The target was the SUI1 domain-containing protein from Pyramidobacter.

Target sequence: MGLSREPARLSAKEPSRADAEPARDHALETAPLRLFLERKGRSGKNVTRLAGLPSGERSSRLVKELKQNLGCGAAIEEEDVFFQGDQRARLSKLLKDLGARNVKIV

Starting binder: DRDRRDIYDRLMDLLFIMLWRNRDRIPDDMFDRMWDLFNNRDLSDRERLGYFRDWYDYFRDLLRRYGDDRDLRREIREFERNIDEFERLLR

Predicted starting complex, target first:
């Protein structure tokens, strides 16, 4: 199991093209992030579900930063994060600005 | 006042958490009403305090119905504490 020389397992290898420089190896960069629109109520109140965040305190800090930038309510439920409103476009841009490379609006 | 703004932001977070997590336990008309008031930017702080206490009462009654819900119980206790602090900071 000591094969931690496998940047490809976690890898977002490619923005650094030099072989001598290690890939940016951030959990957010490689996370398969997905953004879904969810609705509730007779008026179809919109909530955005962000799935795919890695677990841990790093993701908790990320959620705070996302919430602050969006200026809206956010809740964590079953490792998904829910944001008030249709925030899919804004979240996609924010997540990419923060280094995510695998973000998809579903 | 920054302290009051911080408490208000916390109350709005808790309300969203409680509202969304309990969305299937809340009749649609009540959910829509709470959601619309939640987003009303024209309320004074005194009006907001009144609604926070009404919402606290509602969720406390909901907890009574679903009394083994640890998450709701914790959220309601925190909501009450922050309402009390918000009221104190309004003076």

All structures and binding effects here were computed, and none was measured experimentally.

Step 1 put lysine in place of Arg21 and asparagine in place of Glu75. Bearing these mutations, the binder was predicted to bind much more strongly. Arg21 had only grazed target Ile76 and Glu77, whereas Lys21 lay against target Phe82. Glu75 had lacked a steady partner, but Asn75 hydrogen-bonded to target Glu77, and a neutral amide plausibly suited that acidic neighbour better. Binder Ile17 also reached target Phe82, and binder Asp32 paired with target Lys45, although backbone hydrogen bonds involving target Lys40 and Arg42 were lost. Both mutations entered the parent sequence, their separate contributions unknown.

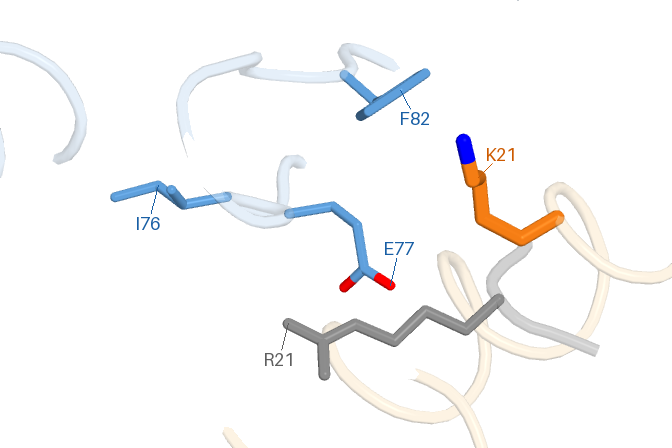
Lysine (orange) in place of Arg21 (gray), with target Ile76, Glu77 and Phe82 in blue. Only one of the repeated predictions is pictured each time, with dashes for its possible hydrogen bonds; the text counts only contacts that most of the models share.

Step 2 put tyrosine in place of Trp20, asparagine in place of Arg70, lysine in place of Asp71 and tyrosine in place of Arg74. Once these were made, the predicted grip was far looser, with no reliable bound arrangement, and the parent stayed. Trp20 had hydrogen-bonded to target Glu38 and touched Arg39, Lys40, Lys45, Val47 and Phe82, a span tyrosine may have been too small to cover. The mutations also removed Arg74's salt bridge to target Glu77.

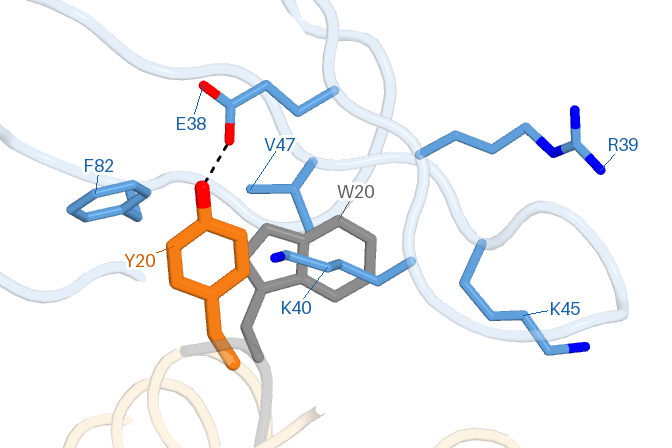
Tyrosine in place of Trp20, with target Glu38, Lys40, Val47 and Phe82.

Step 3, arginine in place of Phe16 and tyrosine in place of Arg70, was computed to be strongly affinity-reducing and was dropped. No convincing complex emerged. Phe16 had rested on target Val47, Gly73, Ala74, Phe82, Phe83 and Gln84, while Arg70 had no steady contact. Putting a charge on that largely nonpolar patch was the likelier problem.

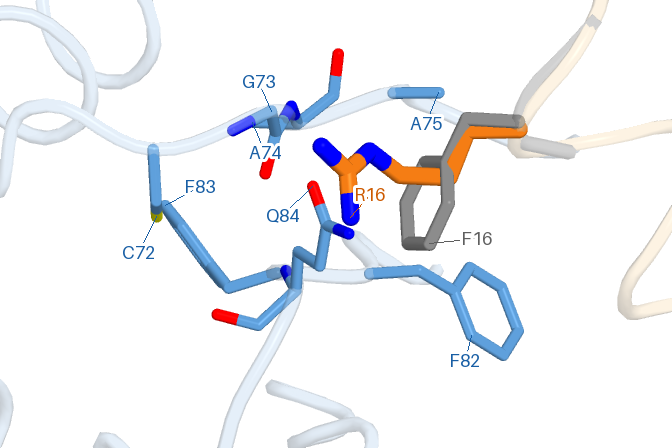
Arginine in place of Phe16, overlaid on the parent's pose, with target Gly73, Ala74, Phe82 and Gln84.

Step 4 put alanine in place of both Arg23 and Phe31. With these mutations, the binder was predicted to bind far less strongly, and they were discarded. Arg23 had formed a salt bridge with target Glu38, and Phe31 had leaned on target Lys40 and Lys45. Alanine could neither pair a charge nor cover much of a lysine's hydrocarbon stem, perhaps explaining why no clear binding mode remained.

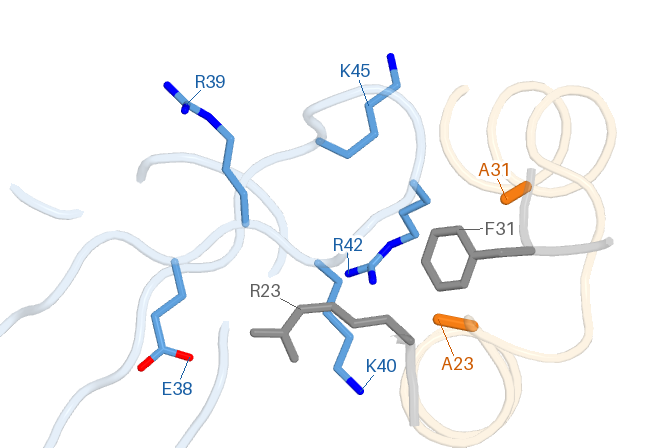
Alanine in place of Arg23 and Phe31, with target Glu38, Lys40 and Lys45.

Step 5 put isoleucine in place of Met34, proline in place of Arg41, arginine in place of Asp71 and glutamine in place of Arg91. Once these were in, the binder was expected to grip more tightly, and it became the parent sequence. Asp71 had sat near the like charges of target Glu77 and Glu78, whereas Arg71 touched both and formed a salt bridge with Glu78. Turning repulsion into attraction was the natural explanation, though it was not isolated. The other mutated positions made no steady contact, while binder Asp36 gained a salt bridge to target Lys45.

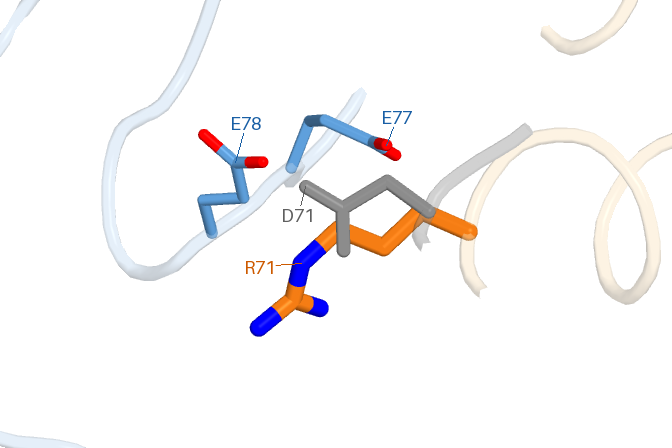
Arginine in place of Asp71, with target Glu77 and Glu78.

Step 6, leucine in place of Phe16 and histidine in place of Phe31, was predicted to be sharply affinity-reducing and was not kept. The binder could not be placed with confidence. Leucine preserved hydrophobicity but may have lacked the broad face needed around target Phe82. Alternatively, the more polar histidine may have covered target Lys40 less well than Phe31 had.

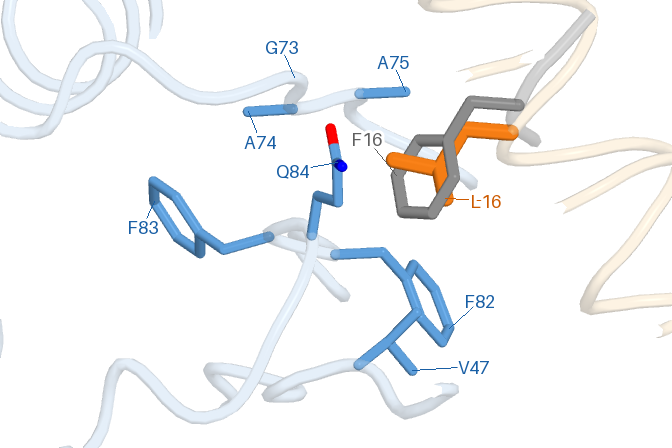
Leucine in place of Phe16, with target Val47, Ala74, Phe82 and Phe83.

Step 7 put asparagine in place of Asp13, glutamine in place of Phe16, valine in place of Trp20 and methionine in place of Arg71. Carrying these, the binder was modelled as binding far more weakly, without a dependable orientation, so the parent stood. Asp13 had paired with target Lys67 and hydrogen-bonded to the backbone of target Ala74. Its charge disappeared along with the large rings at 16 and 20 and the partner for target Glu78, so no single loss could be blamed.

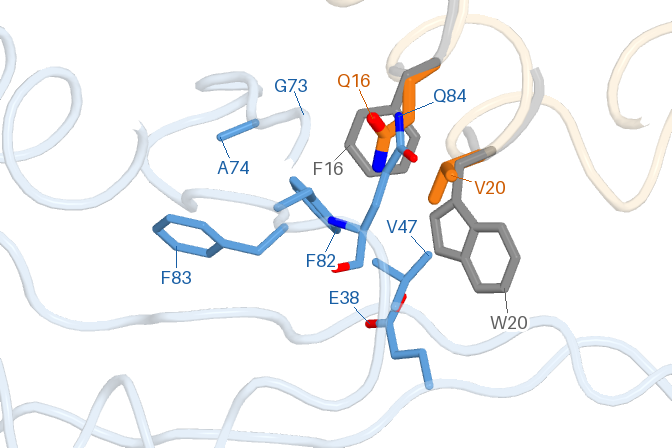
Glutamine in place of Phe16 and valine in place of Trp20, overlaid on the parent's pose, with target Glu38, Val47 and Phe82.

Step 8 put isoleucine in place of Phe38 and aspartate in place of Asn39. With both made, the computed grip was much looser, and neither was retained. On the binder's second helix, Phe38 had rested against target Gln84 and Asn39 had just brushed it. These modest contacts did not explain why no credible complex was found.

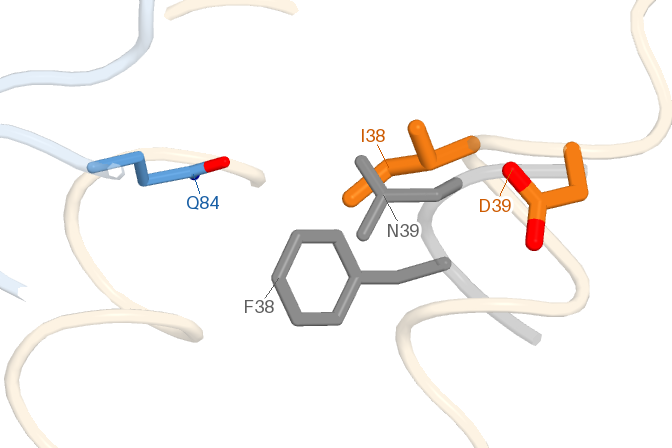
Isoleucine in place of Phe38 and aspartate in place of Asn39, overlaid on the parent's pose, with target Gln84.

Step 9, arginine in place of Lys21 and threonine in place of Arg23, was strongly affinity-reducing in the prediction, leaving the binding mode uncertain and the parent unchanged. Lys21 had lain against target Glu77 and Phe82, where arginine had made little contact in the starting binder. Threonine, short and neutral, could not reproduce Arg23's salt bridge to target Glu38. Either change could have mattered.

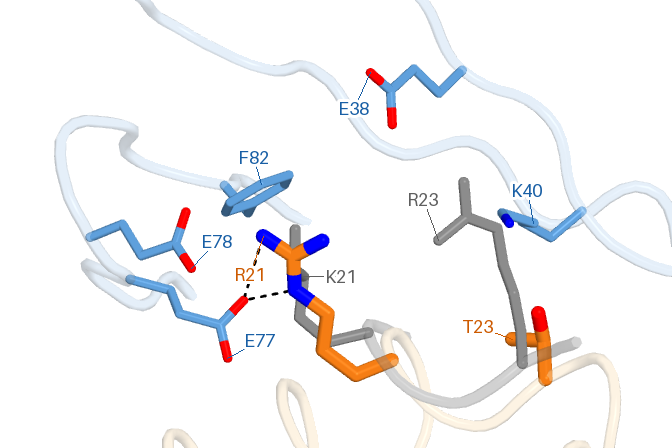
Arginine in place of Lys21 and threonine in place of Arg23, with target Glu38, Lys40, Glu77 and Phe82.

Step 10 put asparagine in place of both Asp9 and Phe38, phenylalanine in place of Asn39 and glutamate in place of Arg71. Bearing these, the binder was predicted to bind much less strongly and was set aside. Phe39 took over the contact with target Gln84, but Asn9, Asn38 and Glu71 had no steady partners. The salt bridge to target Glu78 vanished, as did binder Trp20's hydrogen bond to target Glu38. Returning an acid to position 71 probably contributed.

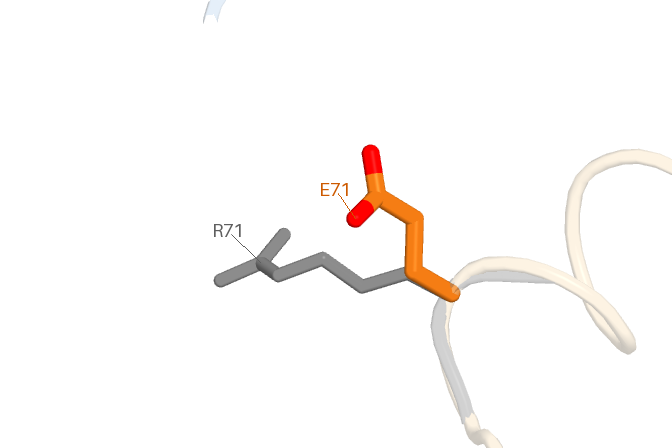
Glutamate in place of Arg71, with the parent overlaid on the new pose and no target residue close enough to draw.

Step 11 put threonine in place of Asp9, leucine in place of Phe16, arginine in place of Phe31 and asparagine in place of Asp32. Once mutated, the binder was expected to hold far more loosely, with no well-defined placement, and the parent remained. Besides losing Phe16's ring, it brought a positive charge to the position facing target Lys40 and gave up Asp32's salt bridge to target Lys45. Both changes seemed ill suited to that basic loop.

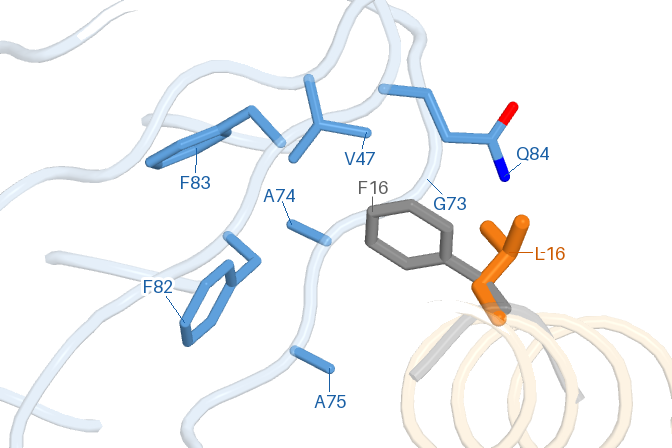
Leucine in place of Phe16, overlaid on the parent's pose, with target Val47, Ala74 and Phe82.

Step 12, proline in place of Asp13, valine in place of Phe38 and glycine in place of Asn39, was computed to be heavily affinity-reducing and was rejected. No trustworthy complex resulted. Proline could not make Asp13's polar bonds to target Lys67 and Ala74, and both proline and glycine may have destabilized their helices.

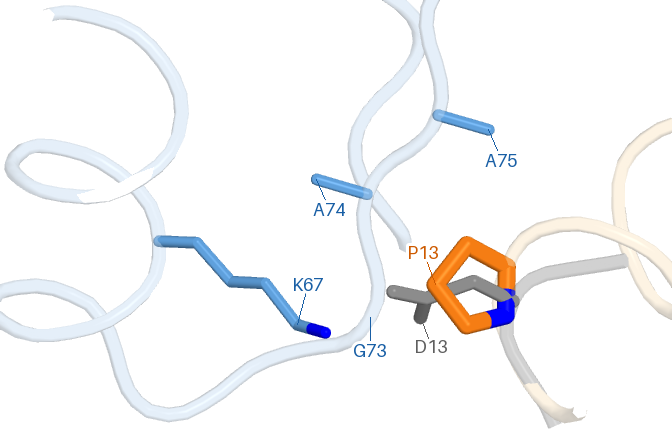
Proline in place of Asp13, overlaid on the parent's pose, with target Lys67 and Ala74.

Step 13 put glutamate in place of both Ile17 and Asp32, and asparagine in place of Arg74. With these, the binder was predicted to bind far more weakly and was not carried forward. Ile17 had touched target Ala75, Glu77 and Phe82, but Glu17 kept only Ala75. Asn74 lost the salt bridge to target Glu77, and Glu32 traded the one to target Lys45 for hydrogen bonds with Arg42 and Ser43. The new bonds apparently did not repay the lost packing and charge pairing.

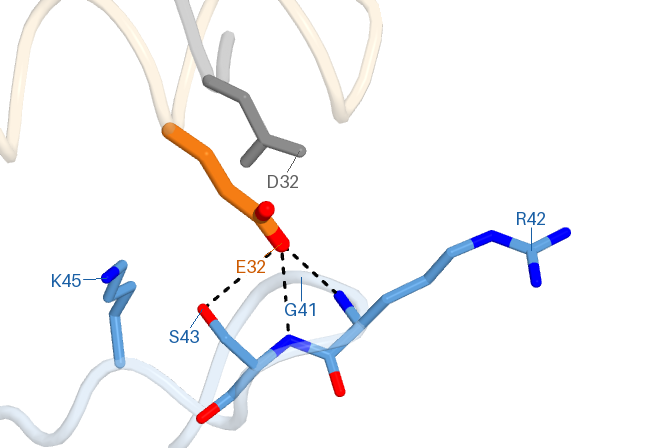
Glutamate in place of Asp32, with target Arg42, Ser43 and Lys45.

Step 14 put alanine in place of Leu15, isoleucine in place of Phe38 and arginine in place of Leu63. Once these were made, the modelled grip was tighter, and all joined the parent sequence. Positions 15 and 63 had no steady target contact before or after, and Ile38 only skimmed target Gln84. Binder Trp35 gained contact with target Val47, while binder Asp36 lost its salt bridge to target Lys45, so the contacts offered no clear explanation. Tolerance of Ile38 here did suggest that Asp39, or the combination, had been the trouble in step 8.

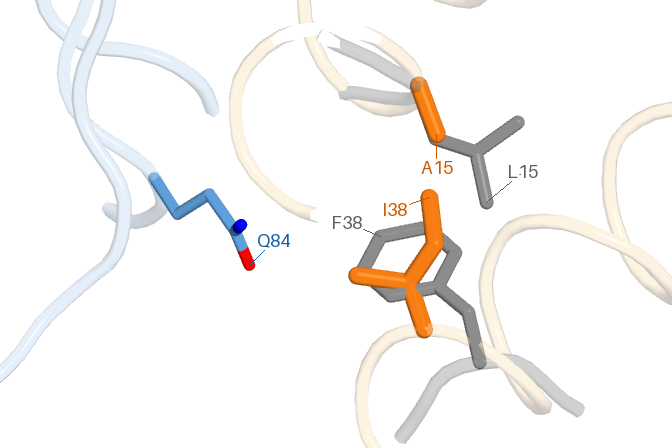
Isoleucine in place of Phe38 and alanine in place of Leu15, with target Gln84.

Step 15, glutamate in place of Asp13, lysine in place of Arg23 and tyrosine in place of Ile38, was predicted to be strongly affinity-reducing and was dropped. No reliable binding mode survived, even though the charges were conserved. The salt bridges to target Lys67 and Glu38 may have depended on side-chain length and shape, or tyrosine may have fitted poorly near target Gln84.

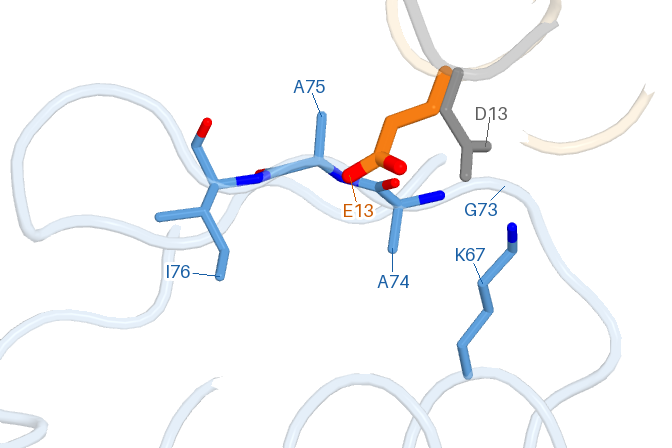
Glutamate in place of Asp13, overlaid on the parent's pose, with target Lys67 and Ala74.

Step 16 put isoleucine in place of Lys21, glutamate in place of Asp28, isoleucine in place of Leu37 and arginine in place of Asn75. Bearing these, the binder was predicted to bind less strongly, and the parent stayed. Arg75 gained a salt bridge to target Glu77 and a hydrogen bond to the backbone of target Ile76. However, Ile21 no longer reached target Phe82 and Glu28 lost the salt bridge to target Lys40, which may have outweighed those gains. Position 37 made no steady contact either way.

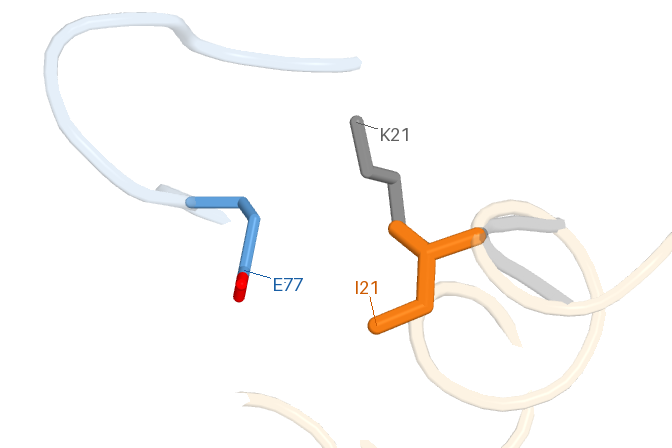
Isoleucine in place of Lys21, with the parent overlaid on the new pose beside target Glu77.

The best design came from step 14 and was predicted to bind far better than the start. It carried Ala15, Lys21, Ile34, Ile38, Pro41, Arg63, Arg71, Asn75 and Gln91.

Final sequence: DRDRRDIYDRLMDLAFIMLWKNRDRIPDDMFDRIWDLINNPDLSDRERLGYFRDWYDYFRDLRRRYGDDRRLRRNIREFERNIDEFERLLQ

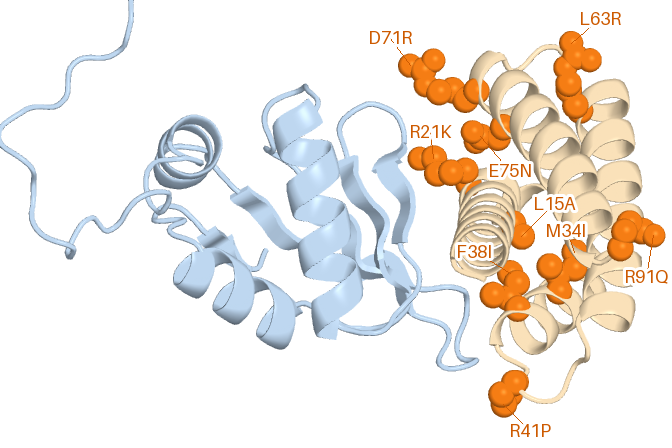
The final complex, with the target pale blue, the binder pale orange and side chains that differ from the start as orange spheres.

Since mutations always came in groups, the preferences at each position were inferences. The predictions favored a hydrophobic centre on the binder's first helix: Phe16 and Ile17 around target Phe82, and Trp20 spanning target Glu38, Lys40 and Val47. Beside these, binder Lys21 lay on target Glu77 and Phe82, while the binder's aromatic Phe31 and Trp35 covered target Lys40, Lys45 and Val47.

Around that centre they favored matched charges: short acids at binder positions 13, 28 and 32 for target Lys67, Lys40 and Lys45, and arginines at 23 and 71 for target Glu38 and Glu78. A neutral amide at 75 suited target Glu77. They disfavored combinations that shrank the central rings, charged positions 16 or 17, put an acid at 71 or placed helix breakers at the interface. Even charge-preserving swaps at the salt bridges appeared only in designs with weaker predicted binding.